The site on this BadM/Rrf2 family transcriptional regulator from Pseudomonadota posed a mixed chemical problem. Arginines and lysines, which are costly to strip of water, shared the surface with nonpolar valines and isoleucines, a histidine and a glycine-rich loop offering mostly backbone. All structures and outcomes below are model predictions, and experiments might show something different.

Target sequence: MQLTAHTDYALRVLIYLTINTEKLVTITELAEFFGVSRNHLVKVVHKLGIKGFVQTVRGKGGGIRLSRPAREISVGNVVREVEGRFQMAECFNPKKQGHCALQTNCGLIGLLGGALEQFLQTLDKAVLSDLVPGPVPGGLDAVPPKQG

Starting sequence of the 76-residue minibinder: DNPYDDFYDIAEEIAEELEEENYEIPFYYFDEDDNRFVLAAINEDNGAVDFLDLPLGLSRREIRRRMRRFVRDFKQ

Co-folded model of the target and the binder:
Amino acid sequence: MQLTAHTDYALRVLIYLTINTEKLVTITELAEFFGVSRNHLVKVVHKLGIKGFVQTVRGKGGGIRLSRPAREISVGNVVREVEGRFQMAECFNPKKQGHCALQTNCGLIGLLGGALEQFLQTLDKAVLSDLVPGPVPGGLDAVPPKQG
Amino acid sequence: DNPYDDFYDIAEEIAEELEEENYEIPFYYFDEDDNRFVLAAINEDNGAVDFLDLPLGLSRREIRRRMRRFVRDFKQ
């Protein structure tokens, strides 16, 4: 199973904002950090804004921030709001109805649906703050030298 | 005649005008999920971003008025 690139970067943007809470983050900064086009990120940020996960601030010193504390942002909710419809197989696509040779009483649809529900329930156990890496000694870019 | 063309034509005009300044309209598109036109603006001096969302059915004149107001407000 693979989340869409849109949802993947939505989560990455939110994690980045969680780490960088002391400043407003710019779209240029995000594009440079993630190595992706501004076009893609602006659409991601817009969706996150409509869904109430981020705020944009205009003017000098403007940028993007979380709309509420990371500890209050459910990971499962982010994925549901941004991903929308999950299509794990062709038979989940309404336009593909009738193309499968196993047309009647297909157990695969039921099995995949159950797996999807468990996937979302797992994400429901986490908030955005749970996804932040642990403290990095010596600064954000540093890795401590090995002893020895 | 096509309201999609009106939005894109005006957005291109404004984007071209802003290329001579430190502001950018990186893109504009139709959001199929939310059934709205979206125009994004970036302030190149500070990297700020904001959005203008327009419904379907606006006249060409109203689209232009709202986009120009948005750009003017965003520059401040």

In the starting model, the binder's third strand lay along the site. Its Val49 met target Ile27 and Ile64, and its Phe51 sat against target Val42, Val45, His46 and Thr56. On the same strand, Asp50 engaged target Thr56 and Arg58, while Asp53 hydrogen-bonded to target His46. From the binder's loops, Glu24 and Glu44 paired with target Arg38, and Asp34 with target Lys47. This design was the first lead, and each mutant was built on and compared with the current lead.

## Mutant 1: N46K

N46K left predicted affinity about the same and was not kept. Binder Asn46, in a loop, had only grazed target Thr26 and Lys60. The longer lysine rested against target Gly59, but it also brought positive charge to an already basic site, which may have offset the added contact.

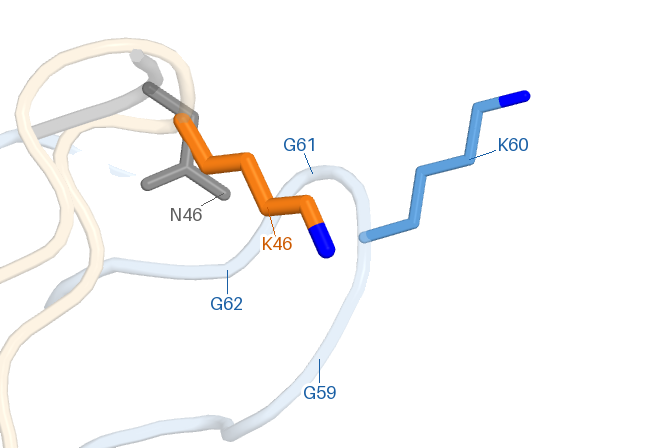
N46K beside target Gly59, Lys60, Gly61 and Gly62, with the old side chain gray, the new one orange and target residues blue. The close-ups each come from a single predicted structure, whose polar contacts are dashed; the description keeps to bonds found in a majority of the models.

## Mutant 2: F51L

Predicted affinity fell with F51L, so the phenylalanine stayed. Its ring had reached from the binder's third strand across target Val42, Val45, His46 and Thr56. Leucine is nonpolar too, but smaller and not flat, and probably could not cover the same patch. The mutant could not be placed reliably on the target, leaving its contacts unknown.

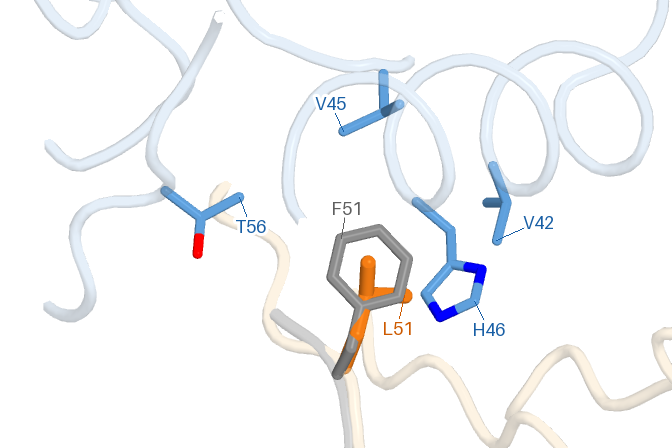
F51L with target Val42, Val45, His46 and Thr56.

## Mutant 3: D53S + F74D

D53S + F74D was computed to be roughly neutral, and neither mutation was retained. Binder Ser53 preserved the hydrogen bond to target His46. In the binder's second helix, Asp74 formed a salt bridge with target Arg58, which Phe74 had only brushed. Elsewhere, binder Asp31 paired with target Lys47 and the backbone of binder Phe70 bonded to target Arg58, but binder Glu44 lost target Arg38. Gains and losses may have cancelled, although the separate effects could not be resolved.

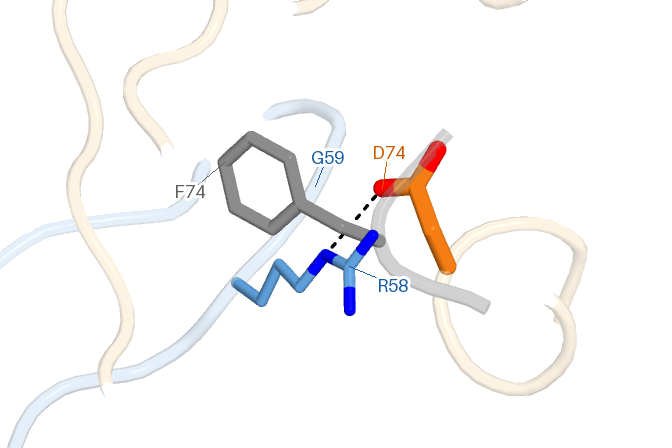
F74D next to target Arg58 and Gly59.

## Mutant 4: E32D + A48T

With E32D + A48T, predicted affinity rose, and the double mutant became the current lead. Binder loop position 32 made no lasting target contact with either acid. In the binder's third strand, Ala48 had scarcely reached target Thr26 and Gly62, whereas Thr48 settled against that glycine. Threonine adds some bulk and its branched side chain suits strands, which offered a plausible explanation, but neither mutation was tested alone.

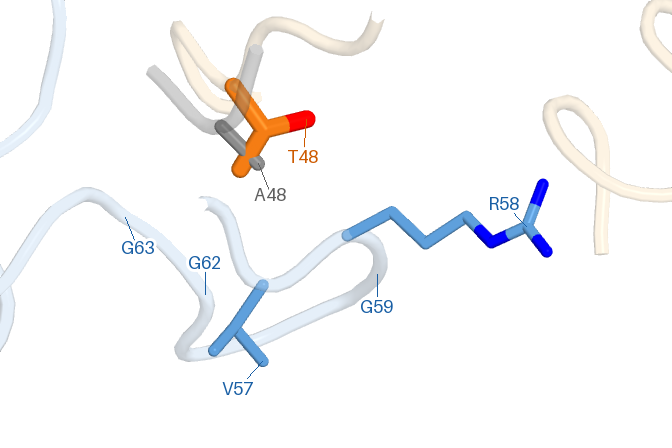
A48T among target Val57, Arg58, Gly59, Gly62 and Gly63.

## Mutant 5: N46L

N46L was computed to be favorable and was carried forward. Binder Asn46 had hovered near target Thr26, Gly59 and Lys60, while leucine lay against both Gly59 and Lys60. Binder Arg36 also gained contact with target Ile50. Since the lysine tried earlier had engaged only the glycine, fuller coverage of the target loop, without extra positive charge, seemed the likely benefit.

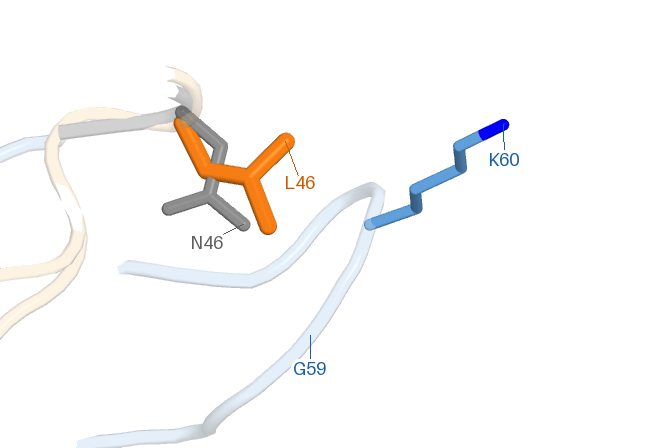
N46L alongside target Gly59 and Lys60.

## Mutant 6: P26I

P26I made no appreciable difference to predicted affinity and was set aside. The binder's loop proline had skimmed target Asn39 and Val42, and isoleucine found no stable partner. Nearby, binder Phe27 met target Asn39, binder Tyr29 met target Lys43, and binder Asp31 paired with target Lys47. These additions evidently brought no net advantage.

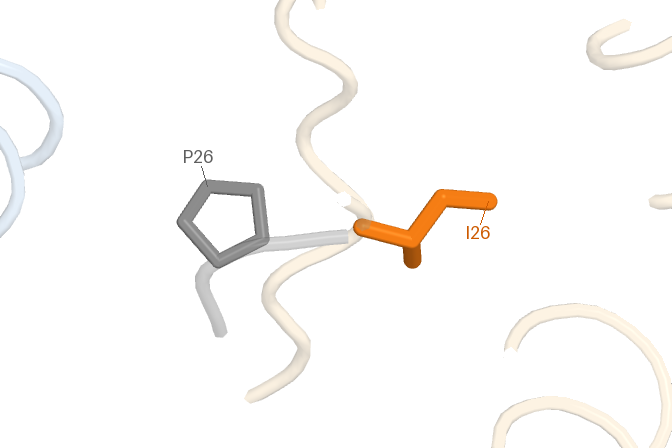
P26I with the old binder laid onto the new pose and no target residue near enough to draw.

## Mutant 7: F27W

Predicted affinity held level with F27W, and the current lead stood. In the binder's first strand, tryptophan kept phenylalanine's contacts with target Val42 and Lys43 and added a hydrogen bond to the backbone of target Asn39. Binder Tyr29 reached target Lys43, and binder Asp31 and Asp33 paired with target Lys47. However, binder Ile42 and Val49 both came away from target Val42, so the larger ring may have exchanged nonpolar packing for polar contacts.

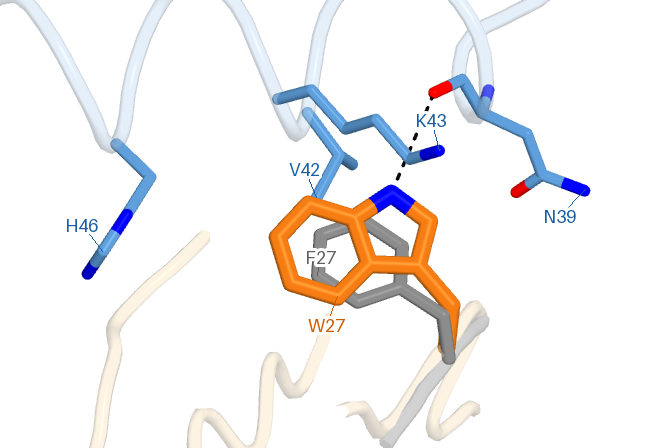
F27W with target Asn39, Val42, Lys43 and His46.

## Mutant 8: F30D

F30D raised predicted affinity and joined the current lead. Neither residue at this position in the binder's first strand touched the target consistently. Binder Phe27, Tyr29 and Asp31 gained target Asn39, Lys43 and Lys47, respectively, while binder Glu24 lost target Arg38 and binder Val49 lost target Val42 and Ile64. The same gains had accompanied the neutral P26I, so the contacts did not explain the result. Extra negative charge near a basic surface was one possible cause.

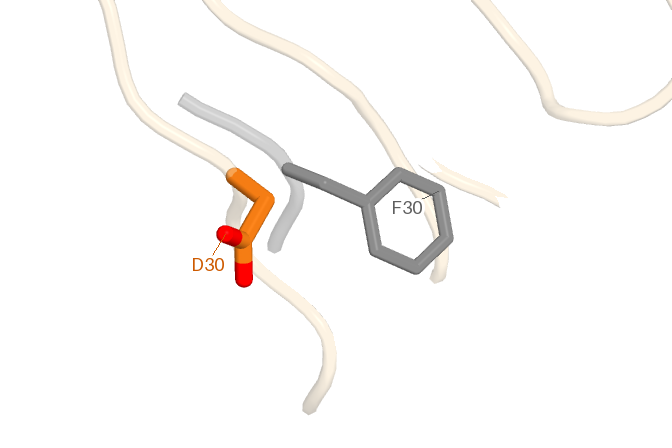
F30D, with no target residue within drawing distance.

## Mutant 9: F27W + F74R

The pair F27W + F74R produced no clear shift in predicted affinity and was dropped. Binder Trp27 touched target Asn39 and Val42 just as Phe27 had. Binder Arg74 lay against target Arg58, where Phe74 had made no sustained contact, but this put like charges close together. Repulsion may have consumed whatever the packing offered.

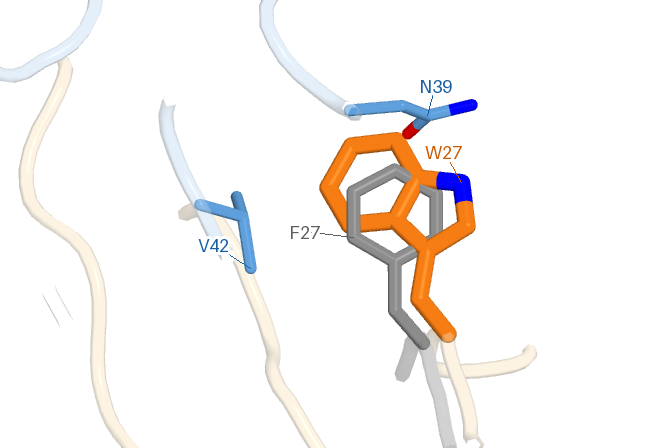
F27W near target Asn39 and Val42.

## Mutant 10: E20P

E20P was computed to be favorable, and the mutant took over as the current lead. This binder loop position had no persistent target contact before or after, yet the interface rearranged. Binder Glu24 regained target Arg38, binder Tyr28 met target Lys43, and binder Asp30 paired with target Lys47. Meanwhile, binder Phe27 left target Asn39 and Val42, and binder Tyr29 left target Lys43. Proline restricts the backbone and may have repositioned the loop and the strand after it, an indirect effect that the contacts could not confirm.

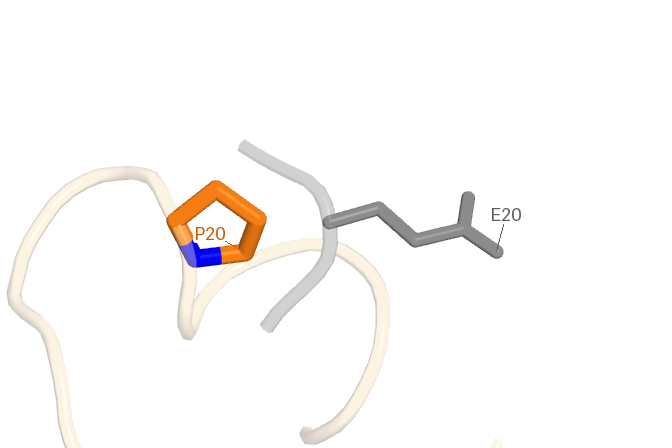
E20P with the old binder superimposed on the new pose and no target residue close enough to show.

## Mutant 11: D53I

Predicted affinity fell sharply with D53I, which was rejected. Isoleucine in the binder's third strand still touched target His46, but could not make aspartate's hydrogen bond to it. Serine had kept that bond and been tolerated, albeit alongside F74D. Together, these results suggested that the position needed a hydrogen-bonding group more than a charge or nonpolar bulk.

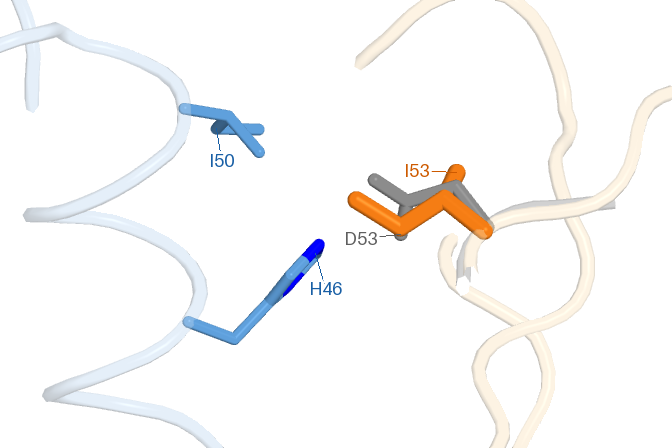
D53I beside target His46 and Ile50.

## Mutant 12: D31E

D31E was computed to be about neutral and was not adopted. Neither acid at this binder loop position held on to the target. Binder Asp33 gained contact with target Ile50, while binder Asp30 lost its salt bridge to target Lys47. With the charge preserved, a slightly longer side chain apparently mattered little.

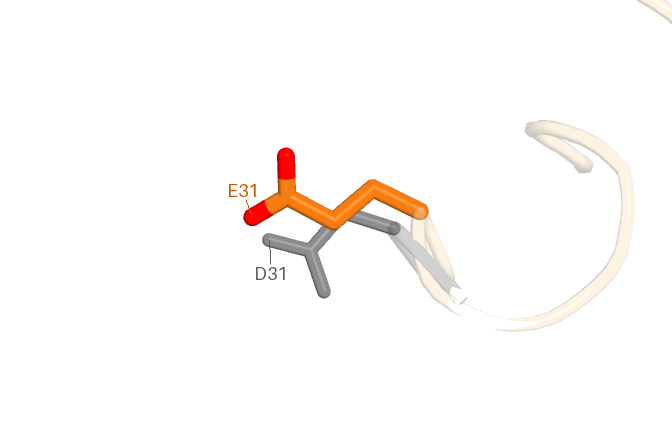
D31E, with no target residue close enough to appear.

## Mutant 13: E44L

E44L lowered predicted affinity, so the current lead kept its glutamate. That binder loop residue had formed a salt bridge with target Arg38, which leucine only grazed. Binder Ile42 gained contact with the arginine, but this packing seemed a poor substitute for an opposite charge.

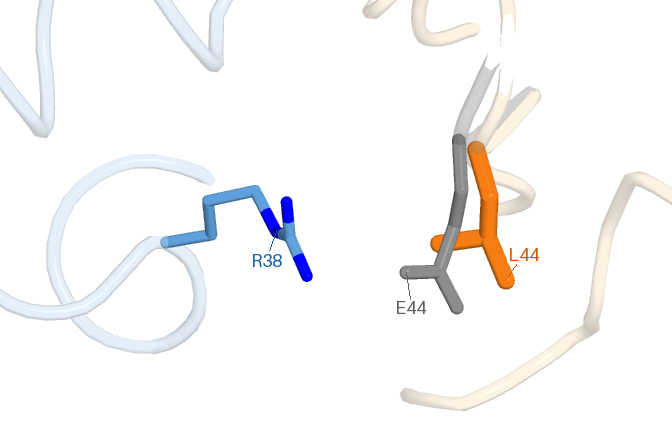
E44L and target Arg38.

## Mutant 14: L46Q

After L46Q, predicted affinity was essentially unchanged, and leucine was retained. Binder Gln46 lay against target Gly59 and Lys60 as leucine had. Because a polar side chain served equally well, the earlier gain over asparagine probably reflected reach and fit more than hydrophobicity.

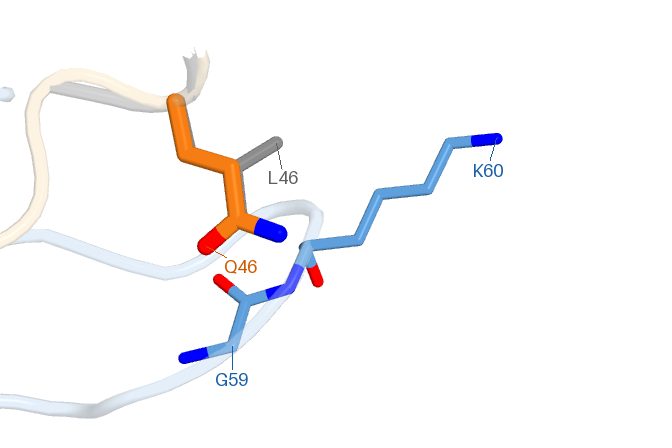
L46Q next to target Gly59 and Lys60.

## Mutant 15: D32H

D32H was computed to be strongly unfavorable and was discarded. In the current lead, binder Asp32 had come to form a salt bridge with target Lys47, whereas histidine made no lasting contact. Binder Asp30 also lost that lysine, binder Glu24 lost target Arg38, and binder Tyr28 lost target Lys43. Binder Phe27 instead met target Asn39, Val42 and Lys43. Removing the loop's carboxylate thus appeared to undo much of the arrangement that had arrived with E20P.

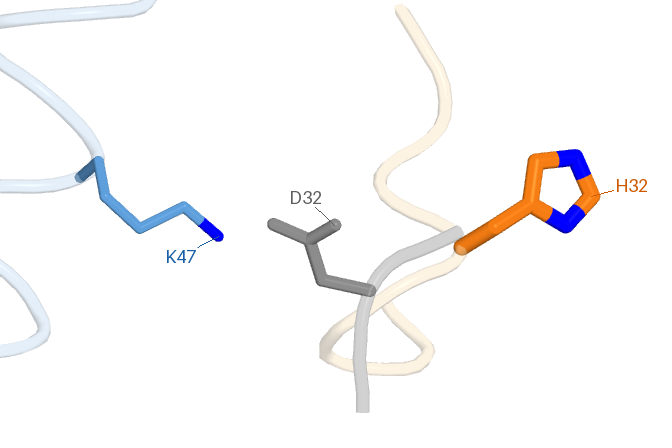
D32H with target Lys47.

## Mutant 16: V49D

A large fall in predicted affinity followed V49D, and the current lead was unchanged. Val49, in the binder's third strand, had nestled against target Ile27 and Ile64. No dependable bound structure emerged for the mutant. The likely difficulty was the cost of burying a carboxylate against nonpolar side chains, perhaps compounded by aspartate's poor fit in strands.

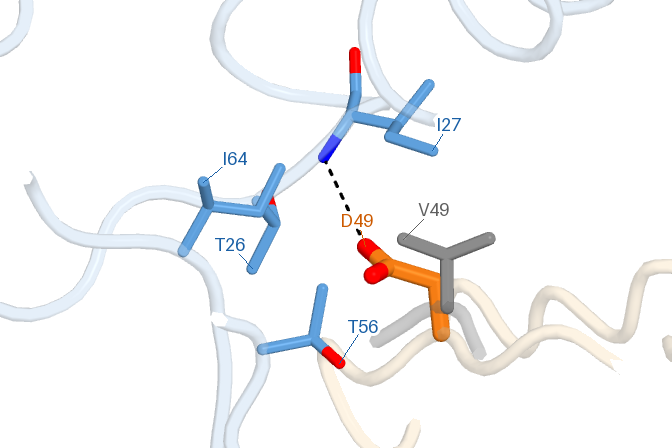
V49D among target Thr26, Ile27, Thr56 and Ile64.

## Mutant 17: Y28W

Y28W sent predicted affinity steeply down and was not kept. From the binder's first strand, Tyr28 had leaned on target Lys43 and hydrogen-bonded to target His46, and tryptophan sustained neither interaction. Binder Asp30, Val49 and Asp50 also lost their respective links to target Lys47, Ile64 and Thr56. New contacts from binder Phe27, Tyr29 and Asp31 did not compensate. The bulkier ring, lacking tyrosine's hydroxyl, probably could not occupy the same place.

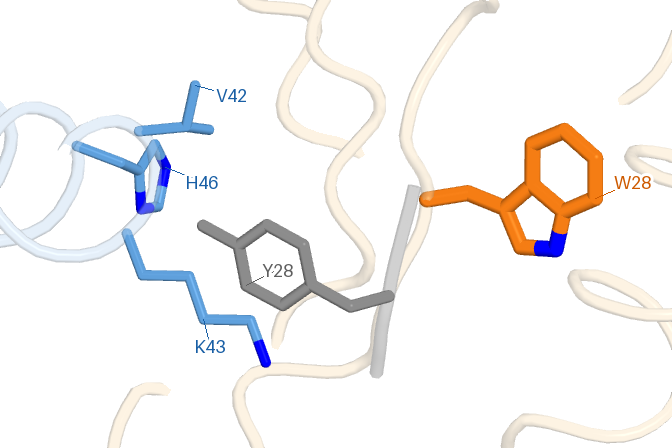
Y28W near target Val42, Lys43 and His46.

## Mutant 18: D73N

D73N was computed to be unfavorable, and aspartate stayed. The backbone hydrogen bond from this position in the binder's second helix to target Arg58 survived, so the local contact did not explain the decline. Farther away, binder Tyr28, Asp30 and Val49 lost target Lys43, Lys47 and Ile64, respectively, as binder Phe27 and Tyr29 gained contacts. Losing a negative charge may have weakened attraction to the basic site.

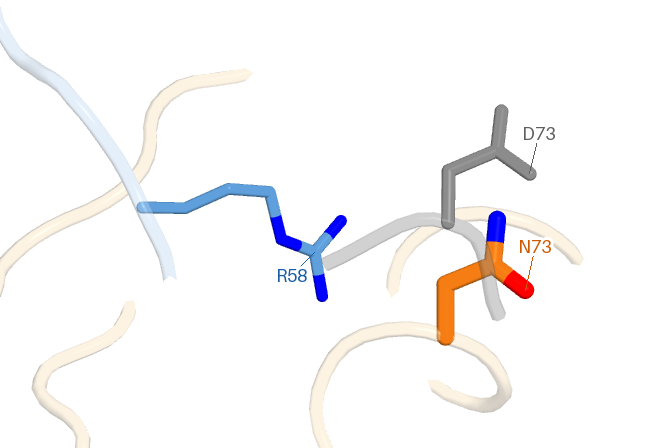
D73N beside target Arg58.

## Mutant 19: L46Y

L46Y left predicted affinity about where it was and was not carried forward. Binder Tyr46 covered target Gly59 and Lys60, as leucine and glutamine had. This part of the target appeared to accept quite different side chains, provided that they spanned both residues.

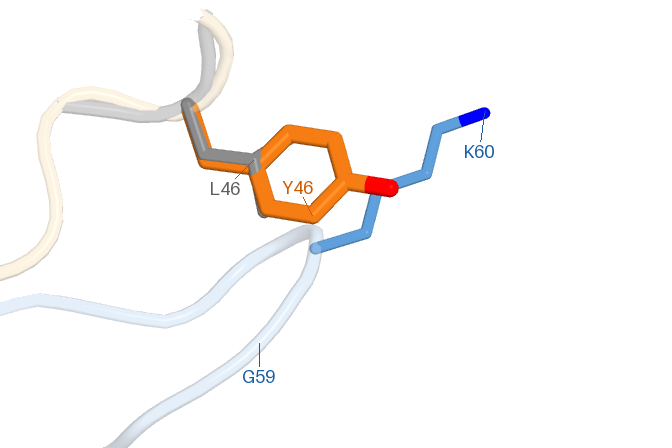
L46Y alongside target Gly59 and Lys60.

## The final design and what the target favored

The best design was mutant 10, carrying E20P + F30D + E32D + N46L + A48T. Its predicted affinity was far above that of the start, and its interface was modelled with confidence.

Final sequence: DNPYDDFYDIAEEIAEELEPENYEIPFYYDDDDDNRFVLAAINEDLGTVDFLDLPLGLSRREIRRRMRRFVRDFKQ

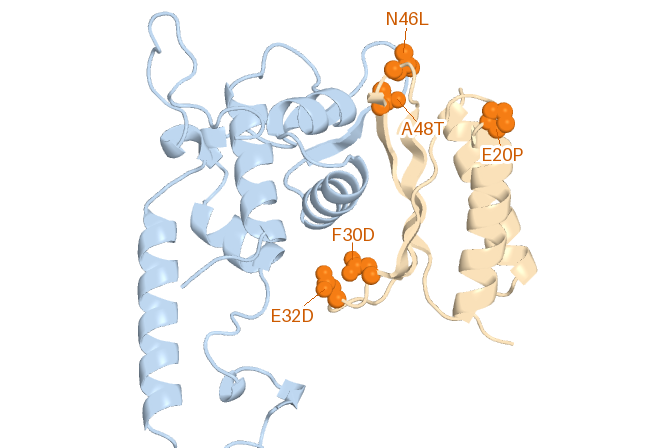
The whole final complex, with the target pale blue, the binder pale orange and side chains that differ from the start as orange spheres.

The predictions favored an interface built around the binder's third strand, where Gly47 bonded backbone to backbone with target Ile27 and Asp50 engaged target Thr56 and Arg58. Along this strand they preferred nonpolar Val49 against target Ile27 and Ile64, aromatic Phe51 over target Val42, Val45 and His46, and a hydrogen-bonding residue at position 53 for that histidine. Binder Tyr28 supplied another partner for the histidine, while leucine, glutamine or tyrosine at binder position 46 covered the glycine-rich loop.

Around this core, the models favored acids facing the target's basic residues: binder Glu44 and Asp32 at target Arg38 and Lys47, respectively, supported by binder Glu24 and Asp30, with binder Asp73 near target Arg58. Binder Pro20 seemed to help indirectly, and Thr48 was favored as part of a pair with Asp32. The predictions argued against putting an acid at binder position 49, shrinking Phe51 to leucine, enlarging Tyr28 to tryptophan, removing the hydrogen bond at position 53, or neutralizing the acids at positions 32, 44 and 73.